Q: What are the target and the starting design?

A: The target is the plasmid stabilization protein ParE from Bradyrhizobium, and the binder is a nanobody, numbered sequentially along its chain. Every verdict on binding comes from a prediction, and the structures too are computed rather than measured.

Q: How do these two sequences fit together?
Target: MAERRWRVRLGAAAEVDFANILKWTTENFGTRLSRTYRDTLVQAIGELANGPDVVVSKTPDEIMAGLRTLHVARRGRRGSHFLMYRAAPNSTIEIVRILHDRIDLQRHVPSASDESAG
Starting nanobody: EVQLVESGGGVVQPGGSLRLSCAASGSTFNILFMAWYRQAPGKQRELVALIFQSGNTVSADSVKGRFTISRVNAKDTVYLQMNSLRPEDTALYYCYMLQLYGGGPGEYWGQGTLVTVSS

Backbone model:
């Protein structure tokens, strides 16, 4: 029937991240740009439906085992966030966090543990 | 194939209340969130409130404390309780659903229900 189908879901922390990003972009750039950025996030999330290995950025060495990242600036879209995700049983992709690429990198490059512990 | 049907709009005086509802029909799976947007004449469509699968909600600052989004878990129906209505809440209110499946994200919009707040 379907060749390869992955269910994609946001974990609770990723839902909060998503909402905070939209609120922040609305407050700082207005409704039009916030809606555009929402669509950019959604497009990246949708690409994971093809499986965990579709156009995967290399994981930083210090990320927890089994986690992967996908940057949202894809196919001509601009953005400053990564989707942090993992494969789960029953062909499911779970998005664990949506993190800003510049702030988190500069603050916690030696370890995702600062962000994970934090 | 998903259809969203809004209801509950109408004319109300300032300070009044309305409850909007949105029922989803058709094949739904992997819903990321459902939401209410609004568009006043001459303005951009803006997010009013959204609700995730977990039950987490977000509301625009302009309606915080006055509007509450909720969902009945047994069916794909969301509500927007609007209290302490003001003339600036006058708008066409749209239900929105975002779901994901193997072909990519699916966005669905209702046709809108008009809310008019006037004395």
């Amino acid at each position: 029937m379907a060749e390869r189908r992955w269910r994609v879901r946001l974990g609770a922390a990723a839902e909060v991240d998503f909402a905070n990003i939209l609120k922040w972009t609305t407050e700082n750039f207005g409704t039009r740009l916030s809606r555009t950025y929402r669509d950019t996030l959604v497009q990246a999330i949708g690409e994971l439906a093809n499986g965990p290995d579709v156009v995967v950025s290399k994981t930083p060495d210090e990320i927890m085992a089994g986690l992967r990242t996908l940057h949202v600036a894809r196919r001509g879209r601009r953005g400053s966030h990564f989707l942090m995700y993992r494969a789960a049983p029953n062909s499911t992709i779970e998005i664990v966090r949506i993190l800003h690429d510049r702030i988190d990198l500069q603050r916690h490059v030696p370890s995702a543990s600062d962000e994970s512990a934090g | 194939e998903v259809q969203l049907v809004e209801s509950g709009g109408g004319v109300v005086q300032p300070g009044g209340s309305l409850r909007l509802s949105c029922a989803a029909s058709g094949s739904t799976f992997n819903i990321l969130f459902m939401a209410w947007y609004r568009q006043a004449p001459g303005k951009q469509r803006e997010l009013v409130a959204l609700i995730f699968q977990s039950g987490n909600t977000v509301s625009a600052d302009s309606v915080k404390g006055r509007f509450t989004i909720s969902r009945v878990n047994a069916k794909d129906t969301v509500y927007l309780q609007m209290n302490s209505l003001r003339p600036e809440d006058t708008a066409l209110y749209y239900c929105y659903m975002l779901q994901l499946y193997g072909g990519g994200p699916g966005e669905y919009w209702g046709q809108g229900t008009l809310v008019t707040v006037s004395s």

A: The nanobody's CDR1 reaches the target's strand around Val8, CDR2 lies against the helix carrying Glu15, Phe18 and Ala19, and CDR3 covers Val42, Ile45 and Gly46 on another helix.

Q: The first mutant combines F33I in CDR1 with G102V in CDR3. What happens?

A: Phe33 rests on the target's Phe18, and Gly102's backbone hydrogen-bonds to its Arg5. The pair is predicted to be neutral. Ile33 still meets Phe18, while Val102 trades the hydrogen bond for packing against Arg5.

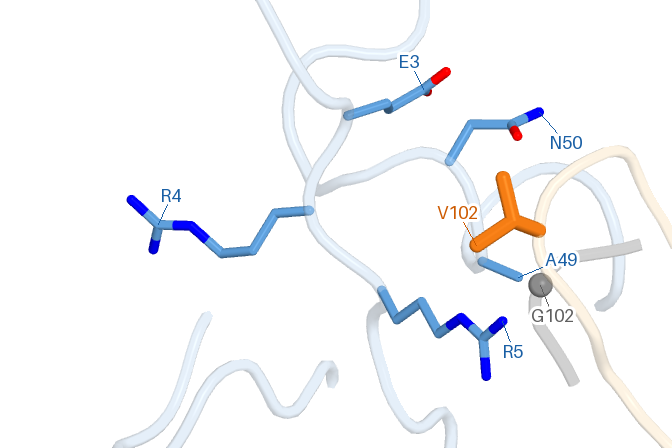
G102V near the target's Arg5, with the old side chain gray, the new one orange and target residues blue. Only one of the repeated predictions is pictured each time, with dashes for its possible hydrogen bonds; some don't hold up in repeat predictions, and the text doesn't count them.

Q: What about F52I, in CDR2?

A: Phe52 nestles against the target's Leu10, Glu15 and Phe18. The change is predicted to impair binding severely. No reliable pose emerges, perhaps because a short, branched side chain cannot cover the same surface as the ring.

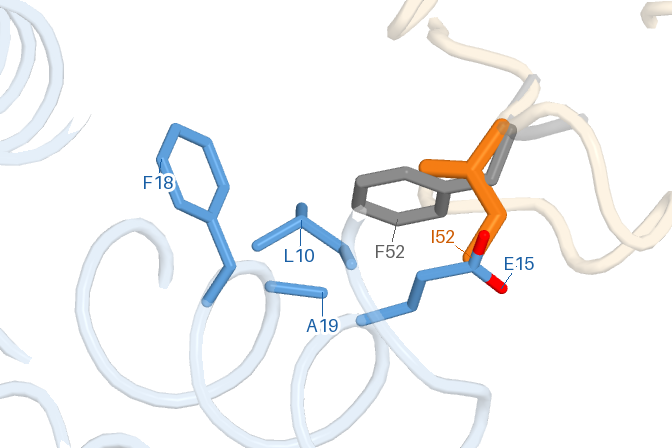
F52I laid onto the earlier pose, with the target's Leu10, Glu15 and Phe18.

Q: And Q53N, next door?

A: Gln53 only grazes the target's Glu15. Shortening it is predicted to be neutral, and Asn53 makes the same marginal contact.

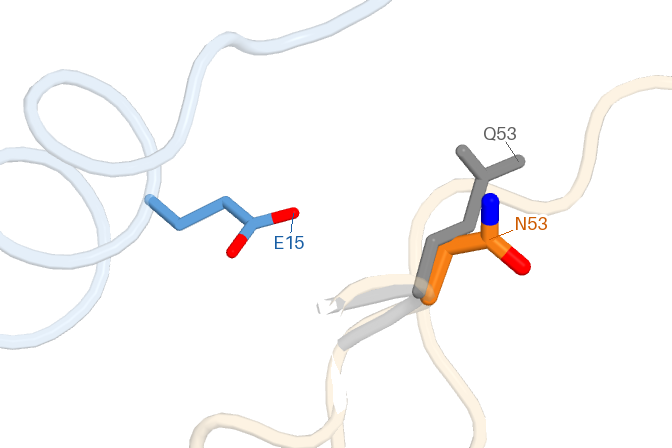
Q53N beside the target's Glu15.

Q: How does F52E fare?

A: It replaces the ring lying on the target's Leu10, Glu15 and Phe18, and is expected to be a far weaker binder. Its placement is uncertain; a carboxylate probably suits neither the hydrophobic patch nor the acidic Glu15.

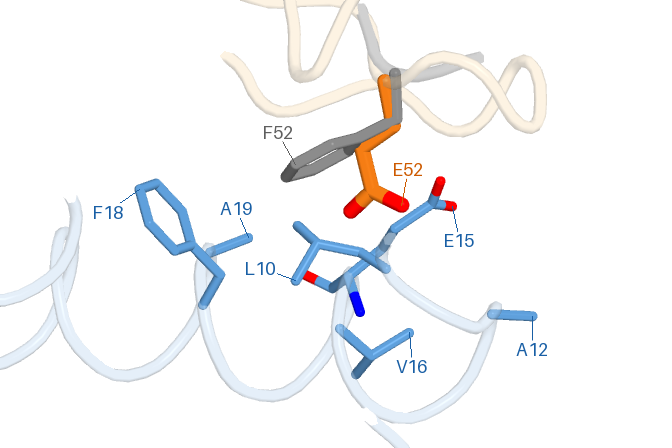
F52E overlaid on the earlier pose, near the target's Leu10, Glu15 and Phe18.

Q: What does V58I do?

A: Val58, in CDR2, touches the target's Ala19. The mutant is level with the current lead by the score. Ile58 stays on Ala19, its extra carbon finding no new partner.

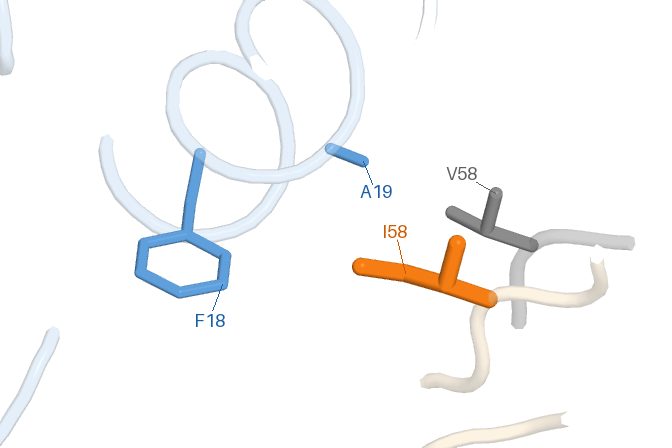
V58I with the target's Phe18 and Ala19.

Q: And Y101F, in CDR3?

A: Tyr101 brushes the target's Arg5 and Ala49. Removing its hydroxyl is predicted to leave binding about the same. Phe101 remains peripheral, skimming Gly46 and Ala49.

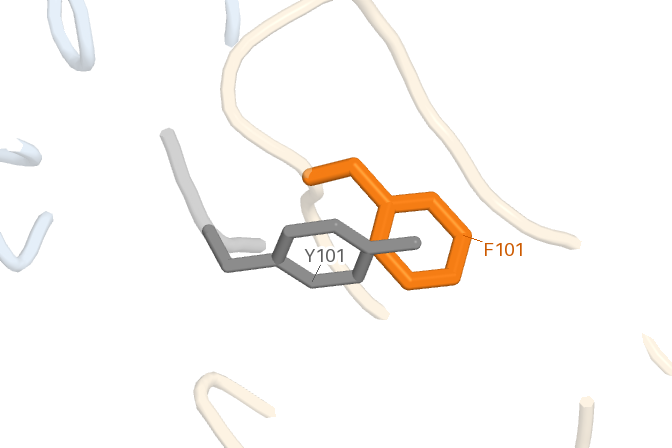
Y101F, with no target residue close enough to draw.

Q: What about F52L together with L100Q?

A: Phe52 covers the target's Leu10, Glu15 and Phe18, and Leu100 in CDR3 lies on its Val8 and Ile45. The combination is predicted to be deleterious. The nanobody shifts: Leu52 moves onto Glu15, Val16 and Ala19, Gln100 hardly reaches Ile45, and hydrogen bonds to the target's Val8 and Arg38 disappear. Both changes disturb hydrophobic packing, so either could be responsible.

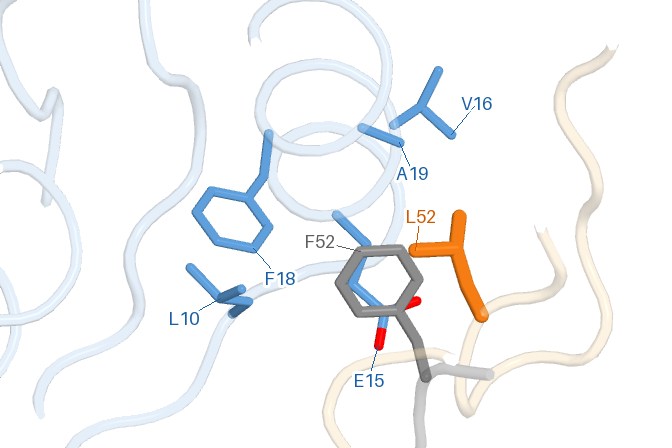
F52L with the target's Leu10, Glu15, Val16, Phe18 and Ala19.

Q: How does F52M compare?

A: It too removes the ring from the target's Leu10, Glu15 and Phe18, and is predicted to diminish binding. No dependable pose results, suggesting that a flexible hydrophobic chain cannot stand in for a flat, rigid one.

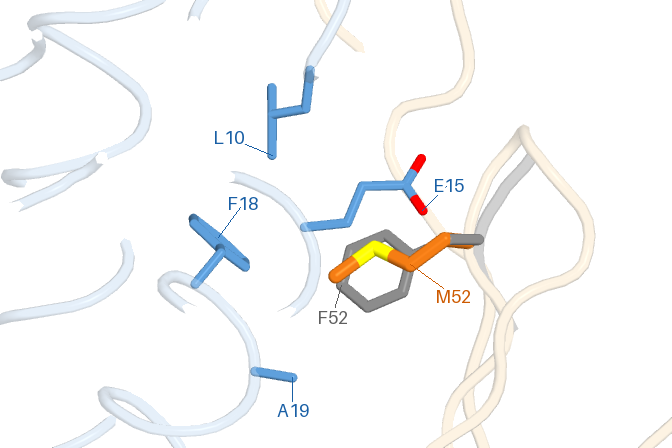
F52M near the target's Leu10, Glu15 and Phe18.

Q: What happens with L32Y, in CDR1?

A: Leu32 lightly touches the target's Val8, Arg9, Leu10 and Ile45. The mutant is inferior by the score. Tyr32 keeps no consistent contact and the pose moves, pulling the binder's Asn30 off Val8 and Phe52 off Leu10. Tyrosine may be too bulky here.

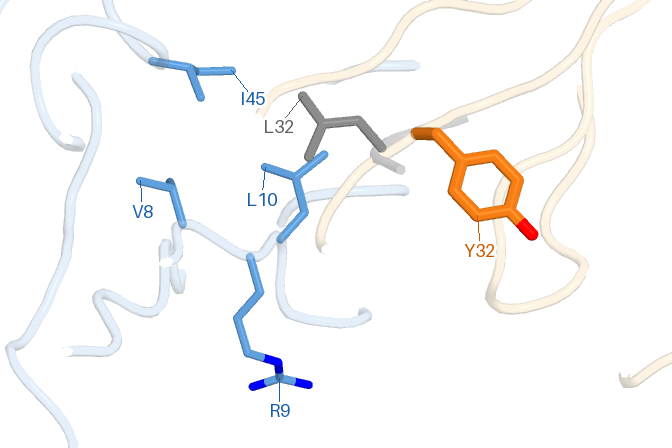
L32Y with the target's Val8, Arg9, Leu10 and Ile45.

Q: And F52K?

A: Lysine replaces the ring against the target's Leu10, Glu15 and Phe18, and is predicted to be strongly deleterious. The complex has no trustworthy pose. Any attraction to Glu15 apparently cannot repay the lost packing.

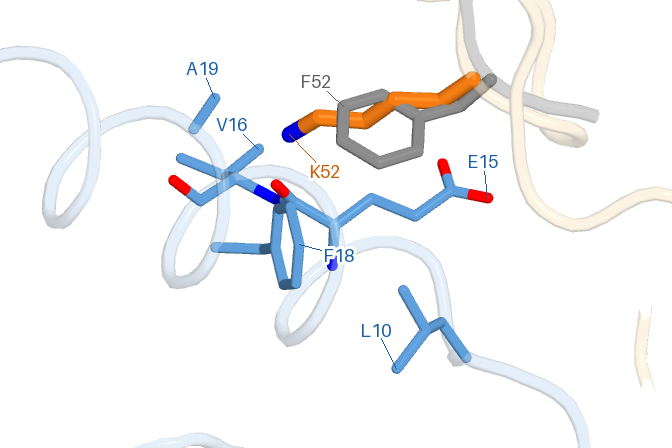
F52K placed on the earlier pose, with the target's Leu10, Glu15 and Phe18.

Q: What about L32T with S54N?

A: Leu32 skims the target's strand and Ile45, while Ser54 in CDR2 hydrogen-bonds to its Glu15. Together the changes are predicted to diminish binding sharply. With no reliable pose and neither tested alone, the cause is unresolved.

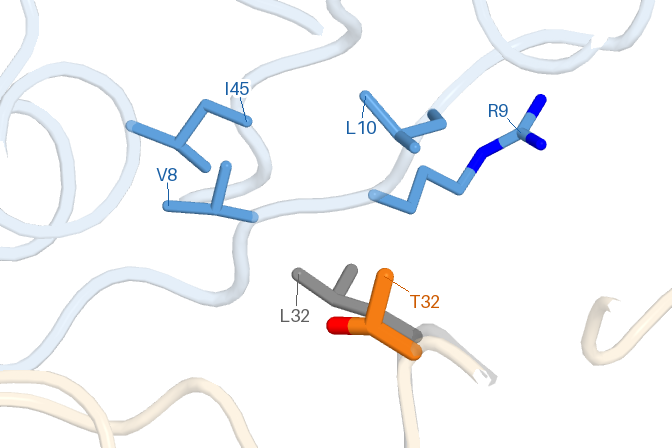
L32T near the target's Val8, Arg9, Leu10 and Ile45.

Q: How does N30R fare?

A: Asn30, in CDR1, hydrogen-bonds to the backbone of the target's Val8. The change is predicted to be neutral. Arg30 gives up that bond and approaches the like-charged Arg5, so the contacts do not explain the tolerance.

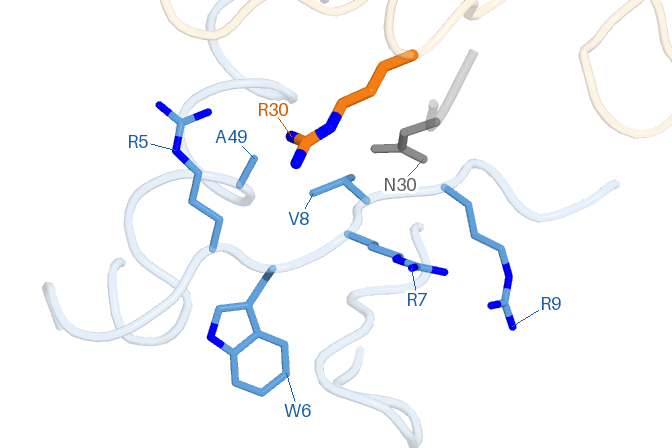
N30R beside the target's Arg5, Arg7 and Val8.

Q: And F52R?

A: This swaps the ring on the target's Leu10, Glu15 and Phe18 for arginine, and is far inferior by the score. Its pose is unresolved; as with lysine, charge seems a poor substitute for aromatic packing.

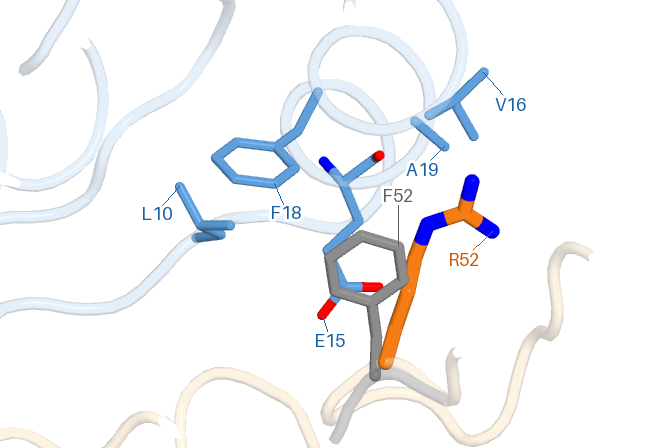
F52R superimposed on the earlier pose, near the target's Leu10, Glu15 and Phe18.

Q: What about S54A with G102R?

A: Ser54 hydrogen-bonds to the target's Glu15, and Gly102's backbone to its Arg5. The pair is predicted to improve binding and becomes the current lead. Ala54 packs against Ala12, and the backbones of the binder's Gln53 and Ala54 bond to Glu15, while Arg102 just reaches Ala2, Ala49 and Asn50. A snugger CDR2 may be the reason, but neither change is isolated.

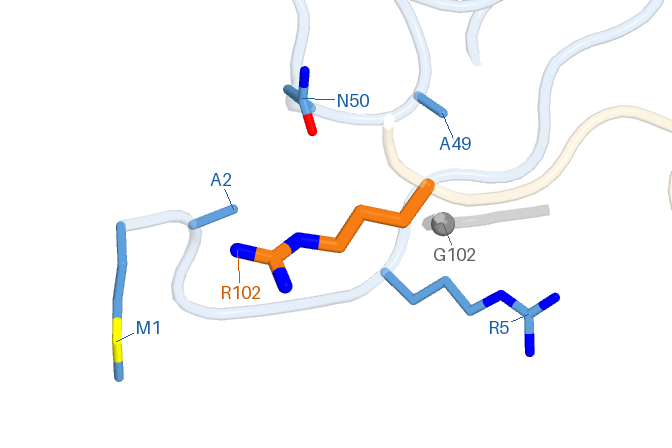
G102R with the target's Ala2, Arg5, Ala49 and Asn50.

Q: What does N56G do on that background?

A: Asn56, in CDR2, hydrogen-bonds to the target's Glu15 and Ala12 backbone, and also leans on Glu15. The change is predicted to be neutral and is not kept. Gly56 holds Glu15 through its backbone. The binder's Ala54 leaves Ala12, but a new salt bridge from Arg102 to the target's Glu3 may compensate.

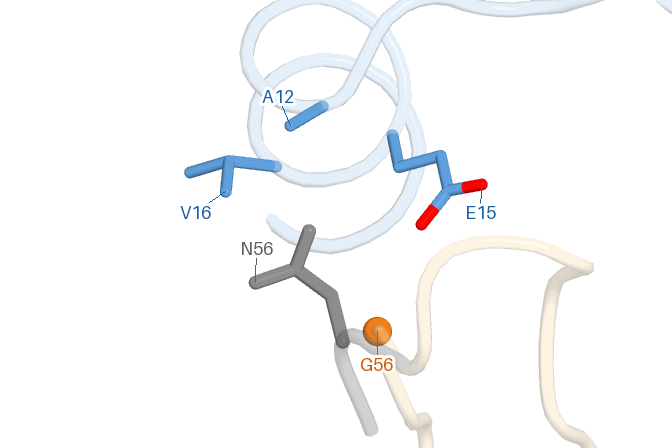
N56G with the target's Ala12, Glu15 and Val16.

Q: And G103S, in CDR3?

A: Gly103 has only faint contact with the target's Gly46 and Asn50. The mutant is expected to be a stronger binder and takes over as the current lead. Ser103 itself has no lasting partner, but the binder's Phe29 backbone bonds to Arg7, Phe33 packs against Arg38, and Arg102 pairs with Glu3. Serine may act indirectly, by restricting the loop's shape.

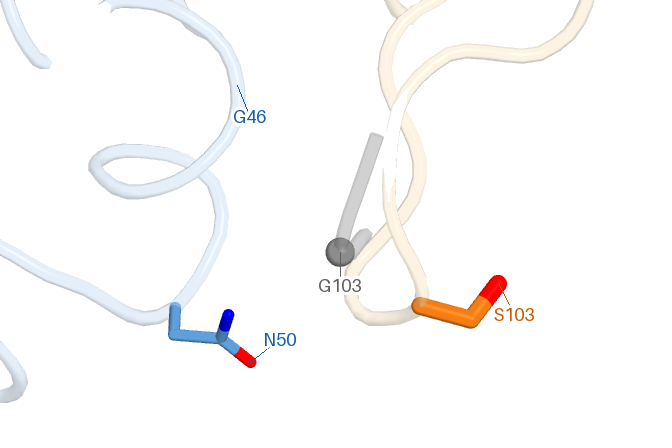
G103S near the target's Gly46 and Asn50.

Q: How does V58L fare?

A: Val58 sits on the target's Ala19. The change is predicted to boost binding and joins the current lead. Leu58 contacts Leu22 instead. Branching farther from the backbone probably lets it reach a hydrophobic partner that valine and isoleucine miss, though isoleucine was tested on an earlier background.

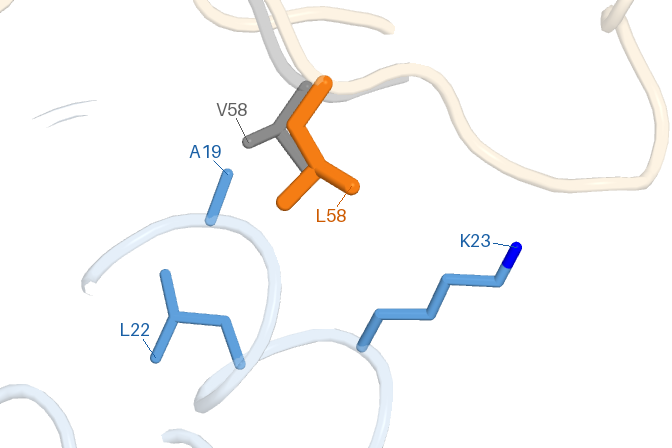
V58L with the target's Ala19, Leu22 and Lys23.

Q: What about R102N?

A: Arg102 now hydrogen-bonds to the target's Asn50 and Arg4 backbone. The change is predicted to be neutral, so arginine stays. Asn102 merely brushes Arg4, Ala49 and Asn50, suggesting that those bonds contribute little.

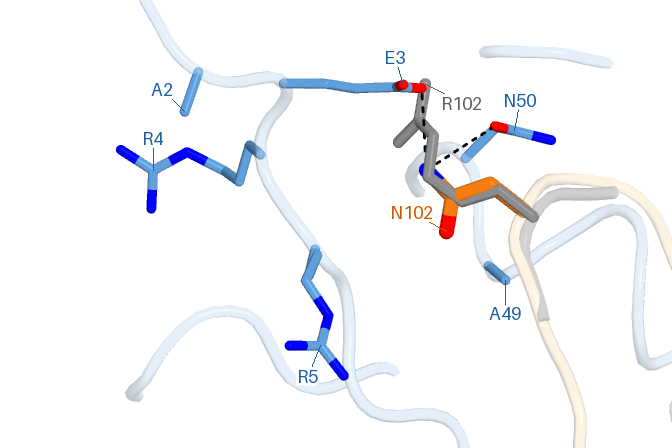
R102N near the target's Arg4, Ala49 and Asn50.

Q: Which design comes out best overall?

A: The one carrying S54A, V58L, G102R and G103S. It is far superior to the start by the score, with a confidently predicted interface.
Final nanobody: EVQLVESGGGVVQPGGSLRLSCAASGSTFNILFMAWYRQAPGKQRELVALIFQAGNTLSADSVKGRFTISRVNAKDTVYLQMNSLRPEDTALYYCYMLQLYRSGPGEYWGQGTLVTVSS

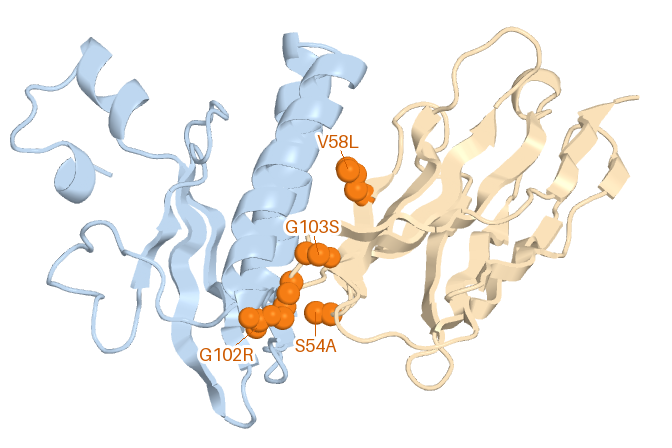
The final complex, with the target pale blue, the binder pale orange and side chains that differ from the start as orange spheres.

Q: What does this target want from a binder?

A: Above all, the predictions favor phenylalanine at binder position 52, against the target's Leu10, Glu15 and Phe18. Nearby, they favor leucine at 58 to reach Leu22, and a CDR2 backbone that hydrogen-bonds to Glu15, seen with the small Ala54. In CDR3 they favor serine over glycine at 103, while position 102 accepts arginine or asparagine.

The modelled interface also rests on the binder's Phe29 and Asn30 along the target's Trp6 to Val8, Leu32 on Leu10, and Leu98, Leu100 and Pro105 on the surface around Val8 and Val42. The target's Arg38 is met by the binder's Phe33, Tyr96 and Glu107, though several of these contacts are untested.

The predictions disfavor charged or aliphatic replacements at 52 and tyrosine at 32. The pairings of L32T with S54N and of F52L with L100Q are also best avoided.